Designing a minibinder for a DUF2063 protein

The target is a DUF2063 domain-containing protein from Acinetobacter seifertii.

Target sequence: WQQLLLEFFQKAKSRSPLYNDIYLEFREYLTEQQHPILQEYPWLAELLQFEWLELYLDTVEIEDVVLHENYAWQLTTKVWVLVYQYPVYTWTTLMTPEQVELLPGAVMVWRDEQDKVCIEQLSPLFAMLIEQLTQNITLTDHDIFTLIQSVLANLSESEIYLQIQELKNLLSRLQLIQTLHDFKEAQA

Starting binder: MTREELIEEIKRLIEKFEKQGEERAAELLRNLLDEVENEPKEGSQILRMLVRTLAEIILDMQQ

This is the structural model for those sequences.
């Protein structure tokens, strides 16, 4: 246990530019050791990642995103999508271990223009879609339609377009996307 | 893990960080140990507090 922690911290000291790797490495290391602590506290690695991310966003300067006028679904800032088996993002009021529930969920976490750490709970569908937006800035409405159809084959076209509109409304309300109108005006 | 087991693990971590010259990490763990020893807390609560301290240590080492 102590040797495991020390080895993990020596690796973290090498300053990985991908902070999510620390969470994955910690979880993998505990899993490889079949450490009994995971049987008693299965939420351990998820809480470590969440606490680290909150501290990181509160203290570290985040690079500005270069916005492109032709990318309708480009996020205006870096967003983290976190998918957890335990609701660690709610635990500021849940301090008893006997009340820890297996309740799968997703959140996105970002820092707004006032440097406030923001957390928004996401449906599984929106978590997948927003994660795709973080990985590919060139996605179009058609790409989003295809993605929804691929995971929810039972939806009609009108139901899929409603989901796209709901996603756009959410991201616009949170100031996480720009409109195509604004991009075209800037070019004129 | 019991309260007693976790306290011993925290003490061992402090000693190892001190030997490695990681004084900030050792300081953060000493603060945790002092808080835990001054108030009765359950093992799982202590573990949660340790996770928060470890996250702070990681962030400090990355800066």
């Amino acid at each position: 246990w102590q040797q495991l922690l020390l080895e993990f911290f020596q690796k973290a000291k090498s300053r990985s530019p991908l902070y999510n790797d620390i969470y994955l490495e910690f979880r993998e290391y505990l899993t490889e050791q079949q450490h009994p602590i995971l049987q008693e506290y299965p939420w351990l690695a998820e809480l470590l990642q969440f606490e680290w991310l909150e501290l990181y966003l509160d203290t570290v300067e985040i690079e500005d995103v270069v916005l492109h006028e032709n990318y309708a679904w480009q996020l205006t800032t870096k967003v983290w999508v976190l998918v957890y088996q335990y609701p660690v993002y709610t635990w500021t009021t849940l301090m008893t271990p006997e009340q820890v529930e297996l309740l799968p969920g997703a959140v996105m976490v970002w820092r707004d223009e006032q440097d406030k750490v923001c957390i928004e709970q996401l449906s599984p569908l929106f978590a997948m879609l927003i994660e795709q937006l973080t990985q590919n800035i060139t996605l179009t409405d058609h790409d989003i339609f295809t993605l929804i159809q691929s995971v929810l084959a039972n939806l009609s076209e009108s139901e899929i377009y409603l989901q796209i509109q709901e996603l756009k409304n959410l991201l616009s309300r949170l100031q996480l996307i720009q409109t195509l109108h604004d991009f075209k005006e800037a070019q004129a | 893990m019991t309260r007693e087991e976790l306290i011993e693990e925290i003490k061992r971590l402090i000693e190892k960080f001190e030997k490695q010259g990681e004084e900030r990490a050792a300081e953060l763990l000493r603060n945790l140990l002092d808080e835990v020893e001054n108030e009765p807390k359950e093992g799982s609560q202590i573990l949660r507090m340790l996770v928060r301290t470890l996250a702070e240590i990681i962030l400090d080492m990355q800066q």

All structures and binding changes here are computed predictions, not laboratory observations.

The first mutant changes the binder's I to V at position 57 and Q to E at 62. I57 rests on target F9; Q62 touches target Y19 and I22 and hydrogen-bonds to W52. How well does it bind?

Result: Probably less well than the starting design, which remains the current lead. No reliable pose emerges, so the cause is unclear.

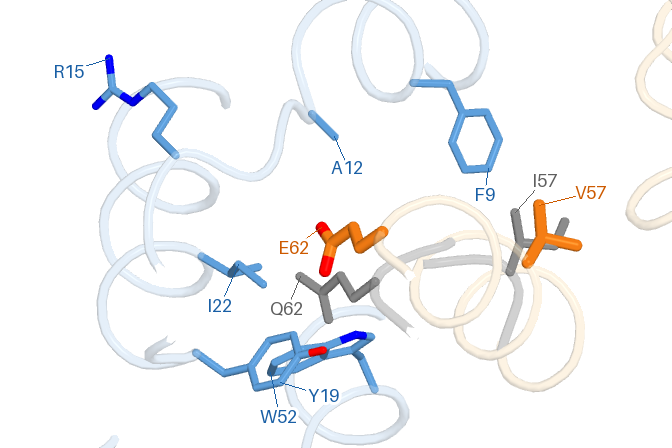
Q62E and I57V near target F9, I22 and W52, with old side chains gray, new ones orange and target residues blue. These views use one predicted model apiece and draw its polar contacts as dashes; the text counts only contacts that most of the models share.

Take R to Q at position 12, L to Q at 47 and R to L at 52. The originals respectively touch target Q2, pack against I37, Y41 and L44, and form a salt bridge with E51. Better or worse?

Result: Predicted to be much worse, with no dependable pose. Losing a hydrophobic contact and a charge pair could both hurt.

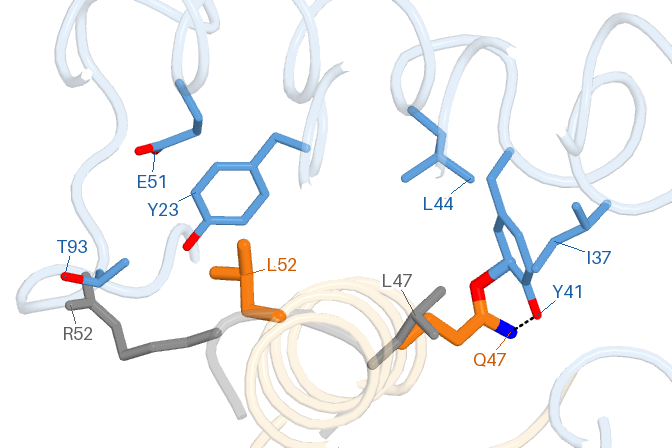
L47Q and R52L near target I37, Y41, L44 and E51.

Consider E to W at position 9, Q to N at 20 and S to Y at 44. Binder E9 grazes target W1 and Q2, Q20 hydrogen-bonds to target Q10, and S44 brushes target P97. Any benefit?

Result: None; a loss is predicted. The placement is too uncertain to explain it.

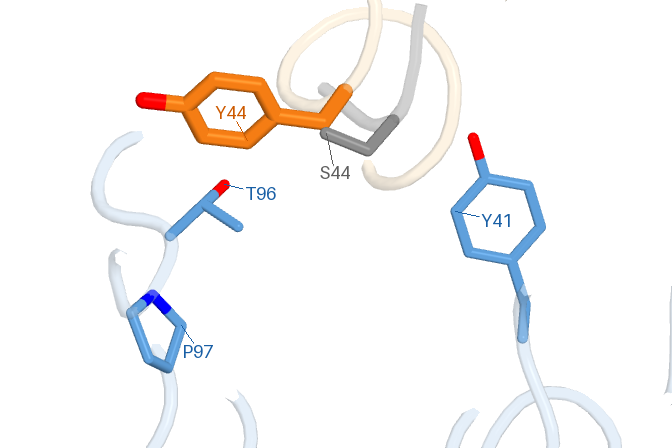
S44Y near target Y41 and P97.

Now try E to Q at position 42, near the like-charged target E98, and L to E at 59, which lies against target L55 and Y56. What happens to affinity?

Result: A large expected decrease, without a settled pose. Placing a charge against that nonpolar patch may outweigh any repulsion relieved.

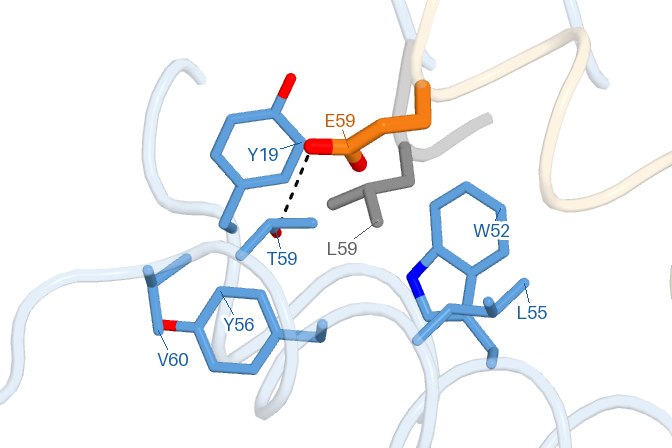
L59E near target W52, L55 and Y56.

This mutant has F to Y at position 17, Q to R at 45 and L to Q at 47. F17 touches target L6 and F9, Q45 has no regular partner, and L47 meets target I37, Y41 and L44. Would you order it?

Result: No; predicted binding drops sharply and the pose is uncertain. Glutamine at 47 is again a suspect, though never tested alone.

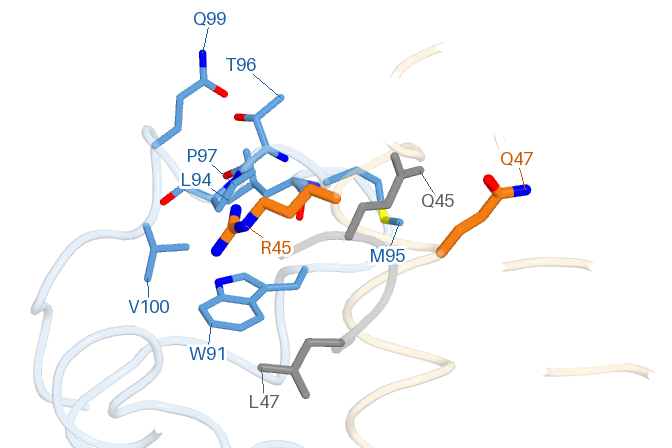
L47Q and Q45R, laid onto the earlier design's pose, near target W91, M95 and P97.

Combine F to Y at position 17, R to F at 52 and E to Q at 56. The originals contact target L6 and F9, E51, and L55, respectively. Is this bad news?

Result: Yes, predicted binding suffers badly. No trustworthy pose appears, but phenylalanine cannot replace arginine's salt bridge.

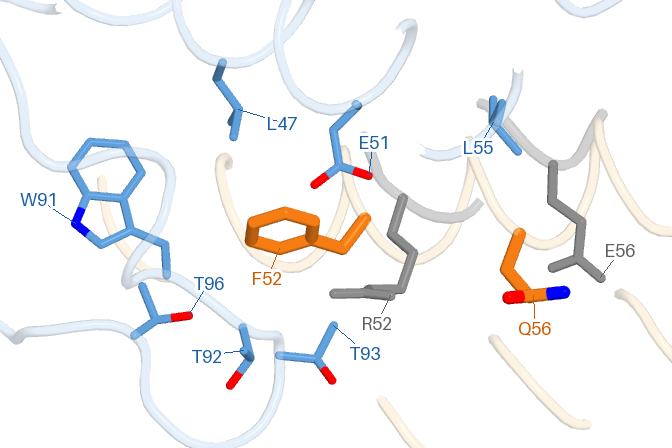
R52F and E56Q near target E51 and L55.

Change E to S at position 42, V to I at 51 and L to F at 54. These sit by target E98, L47 and L48, and F9, respectively. How does this one bind?

Result: Probably far less well. Larger side chains may crowd the interface, though no firm pose confirms that.

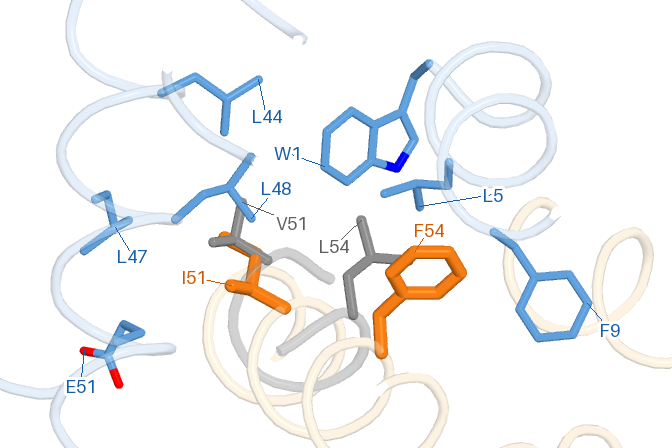
V51I and L54F near target F9, L47 and L48.

Next come E to W at position 22, R to L at 48 and L to S at 54. E22 pairs with target K13, R48 lies against target L47 and W91, and L54 touches target F9. Stronger or weaker?

Result: Much weaker, by prediction, with no clear placement. Each change alters the chemistry of a contact, so any could be responsible.

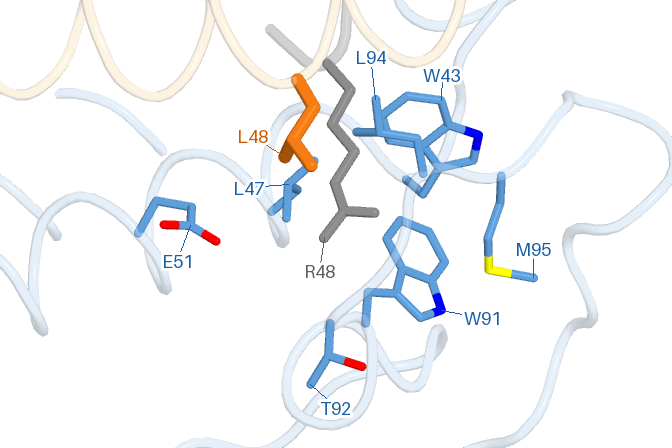
R48L near target L47 and W91.

Consider S to N at position 44, V to A at 51 and E to Q at 56. The originals skim target P97, pack against L47 and L48, and touch L55, respectively. Is anything gained?

Result: Yes, a large predicted benefit, and all three changes enter the current lead. N44 touches target W43 and hydrogen-bonds to the backbone of P97 and E98. A51 keeps target L47, and Q56 keeps L55. The longer amide may anchor the target's loop while alanine permits a closer fit, but credit cannot be divided.

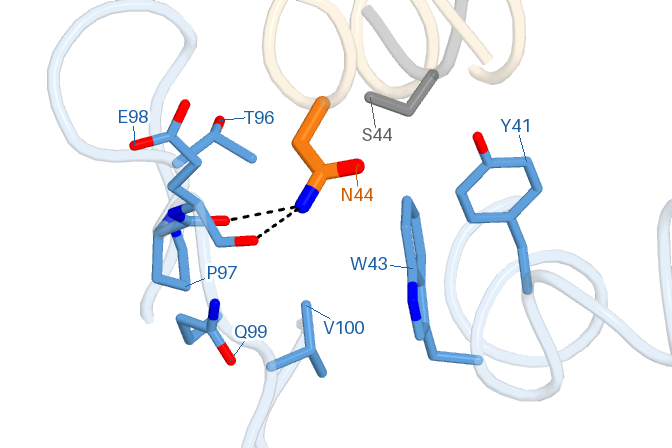
S44N near target W43, P97 and E98.

Try Q to H at position 45, Q to L at 56 and I to V at 58. Q45 now hydrogen-bonds to the backbone of target T93, Q56 touches target L55, and I58 meets target F9, F26 and W52. Which way does affinity move?

Result: A steep fall is expected. The pose shifts, H45 has no steady partner, L56 keeps target L55, and V58 retains only W52. Valine may be too short for this aromatic cluster.

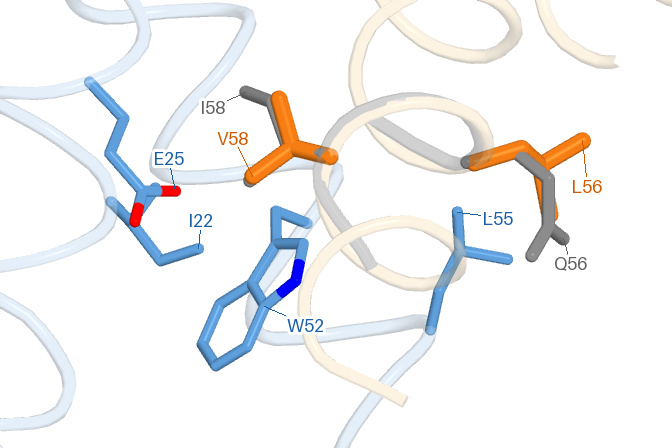
I58V and Q56L near target W52 and L55, with the old binder laid onto the new pose.

Take E to N at position 22, which now hydrogen-bonds to target Q10, and L to V at 47, now against target Y41 and W43. Is it worth ordering?

Result: Yes; predicted binding improves, and this becomes the current lead. N22 has no lasting contact, while V47 adds target L44. The binder shifts, bringing its M1 and L6 onto target I37. A compact hydrophobic residue may allow better seating.

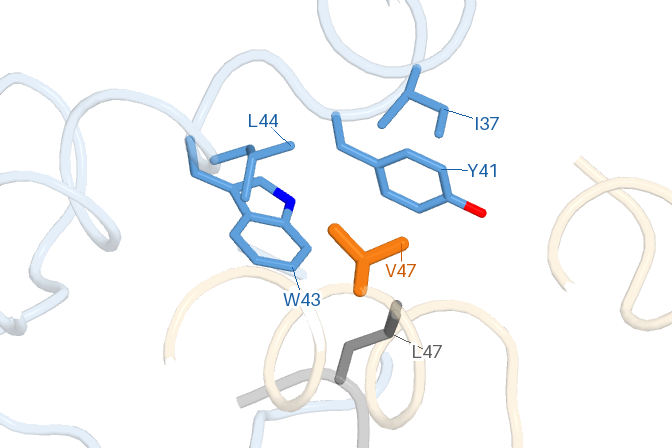
L47V near target Y41, W43 and L44.

Now change L to F at position 13, K to Y at 16 and G to P at 43. In the shifted pose, the originals graze target L30, touch Y29 and graze Y41, respectively. Should we worry?

Result: No, predicted binding rises, and the current lead takes all three. F13 packs against target F26, Y29, L30 and H35, Y16 meets F26 and Y29, and P43 still only brushes Y41. The rings plausibly cover this aromatic surface better, while proline may steady the start of its helix.

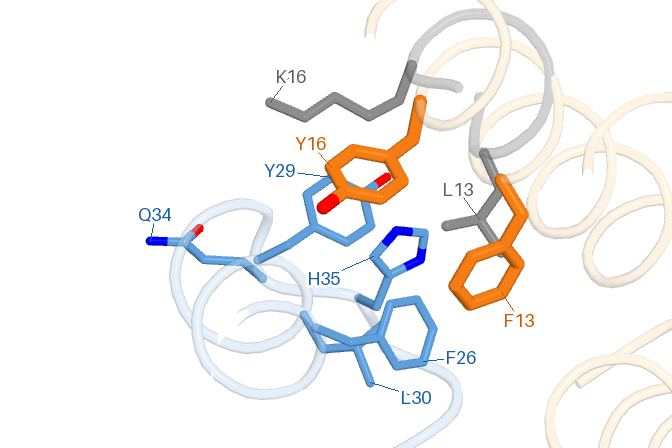
L13F and K16Y near target F26, Y29, L30 and H35.

This mutant has Q to Y at position 56, L to S at 59 and Q to Y at 62. Q56 touches target L55, L59 covers target W52, L55 and Y56, and Q62 hydrogen-bonds to target N20 and W52. How well does it hold on?

Result: Probably less well than the current lead. Y56 and S59 touch only target L55, and Y62 packs on I22 and W52 without hydrogen bonds. Both lost packing and lost bonds may contribute.

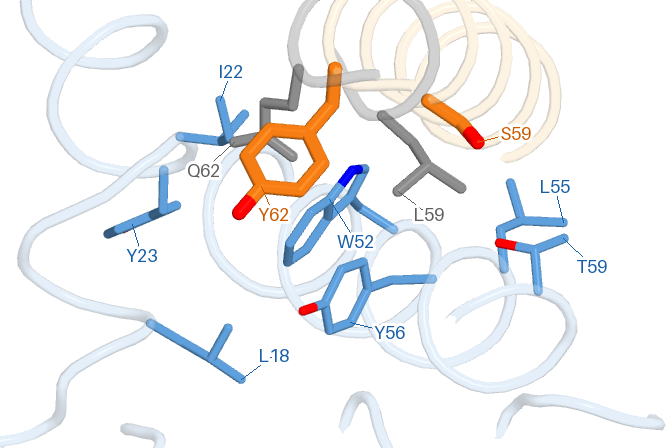
Q62Y and L59S near target I22, W52, L55 and Y56.

Consider E to Q at position 9, P to I at 43 and A to L at 55. E9 hydrogen-bonds to target H35, P43 skims target Y41, and A55 sits against target E51 and W52. Better or worse?

Result: Far worse, as modelled, with no credible pose. Leucine may not fit where alanine does.

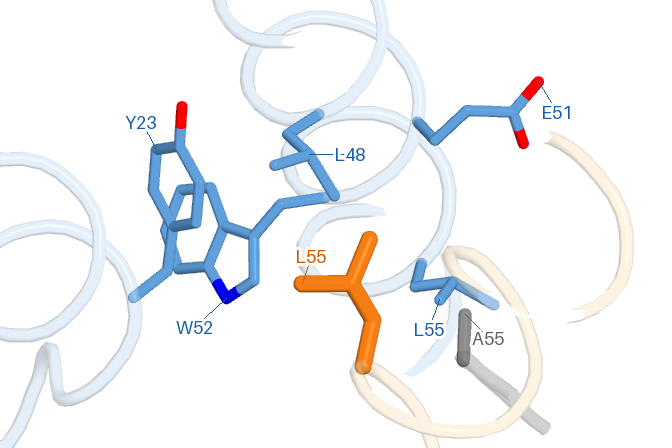
A55L near target E51 and W52.

Try R to K at position 12, F to M at 17 and Q to K at 63. R12 hydrogen-bonds to the backbone of target Q33 and touches H35, F17 meets target F26, and Q63 grazes target T59 and V60. Does this help?

Result: No, it is a predicted liability. K12 merely brushes target Y29, and M17 and K63 lack steady partners. Arginine's hydrogen bonding and phenylalanine's ring may both be missed.

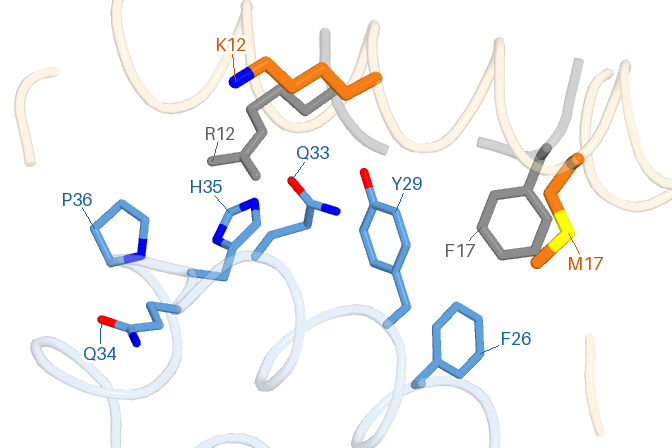
R12K and F17M near target F26, Q33 and H35.

Take V to M at position 47, against target I37, Y41, W43 and L44, and Q to M at 62, hydrogen-bonded to target N20 and W52. What becomes of affinity?

Result: A large expected decrease. The pose shifts, M47 loses target I37, and M62 touches only I22. Methionine cannot reproduce the amide's hydrogen bonds and may be too long at 47.

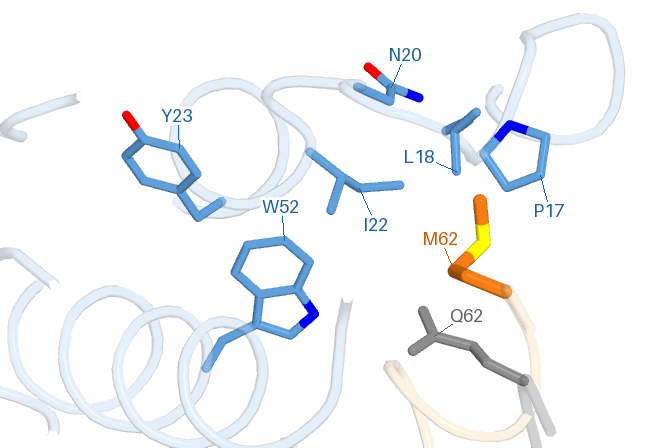
Q62M near target N20, I22 and W52.

Change P to A at position 43, barely in reach of target Y41, and R to K at 52, salt-bridged to target E51. Would you order this one?

Result: No; predicted binding falls greatly. A43 still grazes target Y41, while K52 touches E51 without the salt bridge. Charge alone seems insufficient, though losing proline's rigidity may also matter.

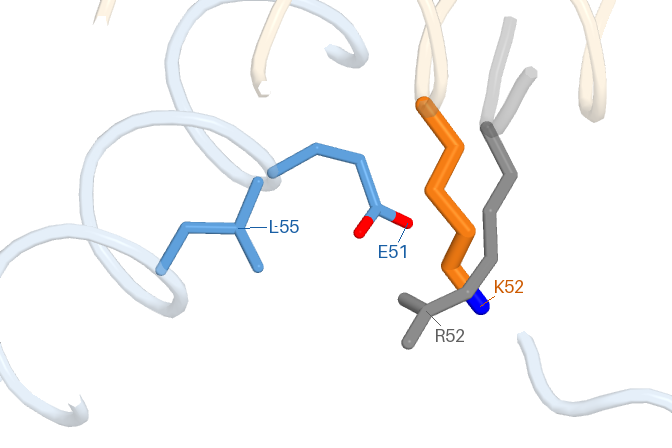
R52K near target E51 and L55.

Consider Y to L at position 16, L to V at 54 and A to V at 55. The originals touch target F26 and Y29, F26, and E51 and W52, respectively. Is this bad news?

Result: Yes, predicted binding suffers heavily. The binder shifts: L16 moves to target L6, V54 moves to L5, and V55 adds L55. Weaker packing around target F26, or extra bulk at 55, may displace it.

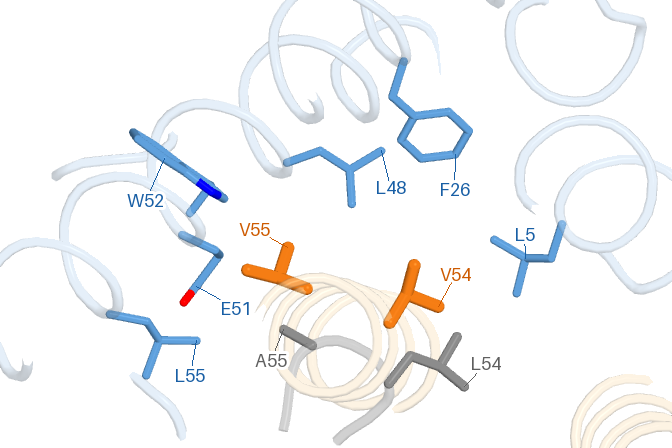
A55V and L54V near target F26, E51 and W52.

The best design is the mutant that introduced F13, Y16 and P43, also carrying N22, N44, V47, A51 and Q56. It is predicted to bind far better than the start, with a confidently modelled interface.

Final binder: MTREELIEEIKRFIEYFEKQGNERAAELLRNLLDEVENEPKEPNQIVRMLARTLAQIILDMQQ

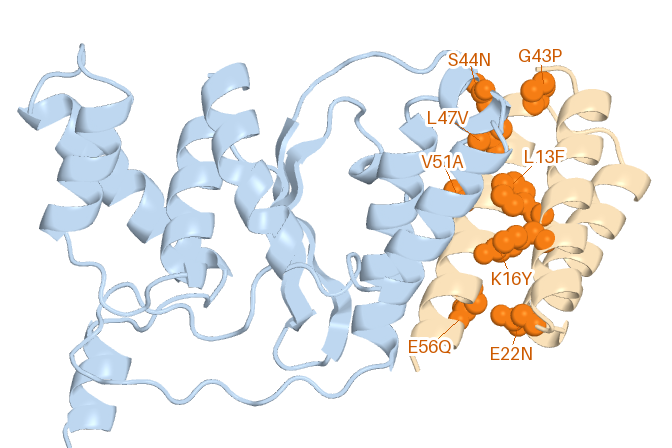
The final complex, target pale blue and binder pale orange, with side chains that differ from the start as orange spheres.

What does this target want? Since changes came in groups, each preference is an inference. The predictions favor aromatic rings at binder positions 13, 16 and 17 around target F26 and Y29, and full-sized hydrophobic residues at 54, 58 and 59 against target F26, W52 and L55. They favor compact valine at 47 and alanine at 51 and 55.

Around that core, they favor asparagine at 44 and arginine at 12 and 48 for bonding to the target's backbone, arginine at 52 for target E51, and glutamine at 62 for target N20 and W52. They argue against polar residues at 47, 54 or 59, added bulk at 51 or 55, and treating lysine as a stand-in for arginine.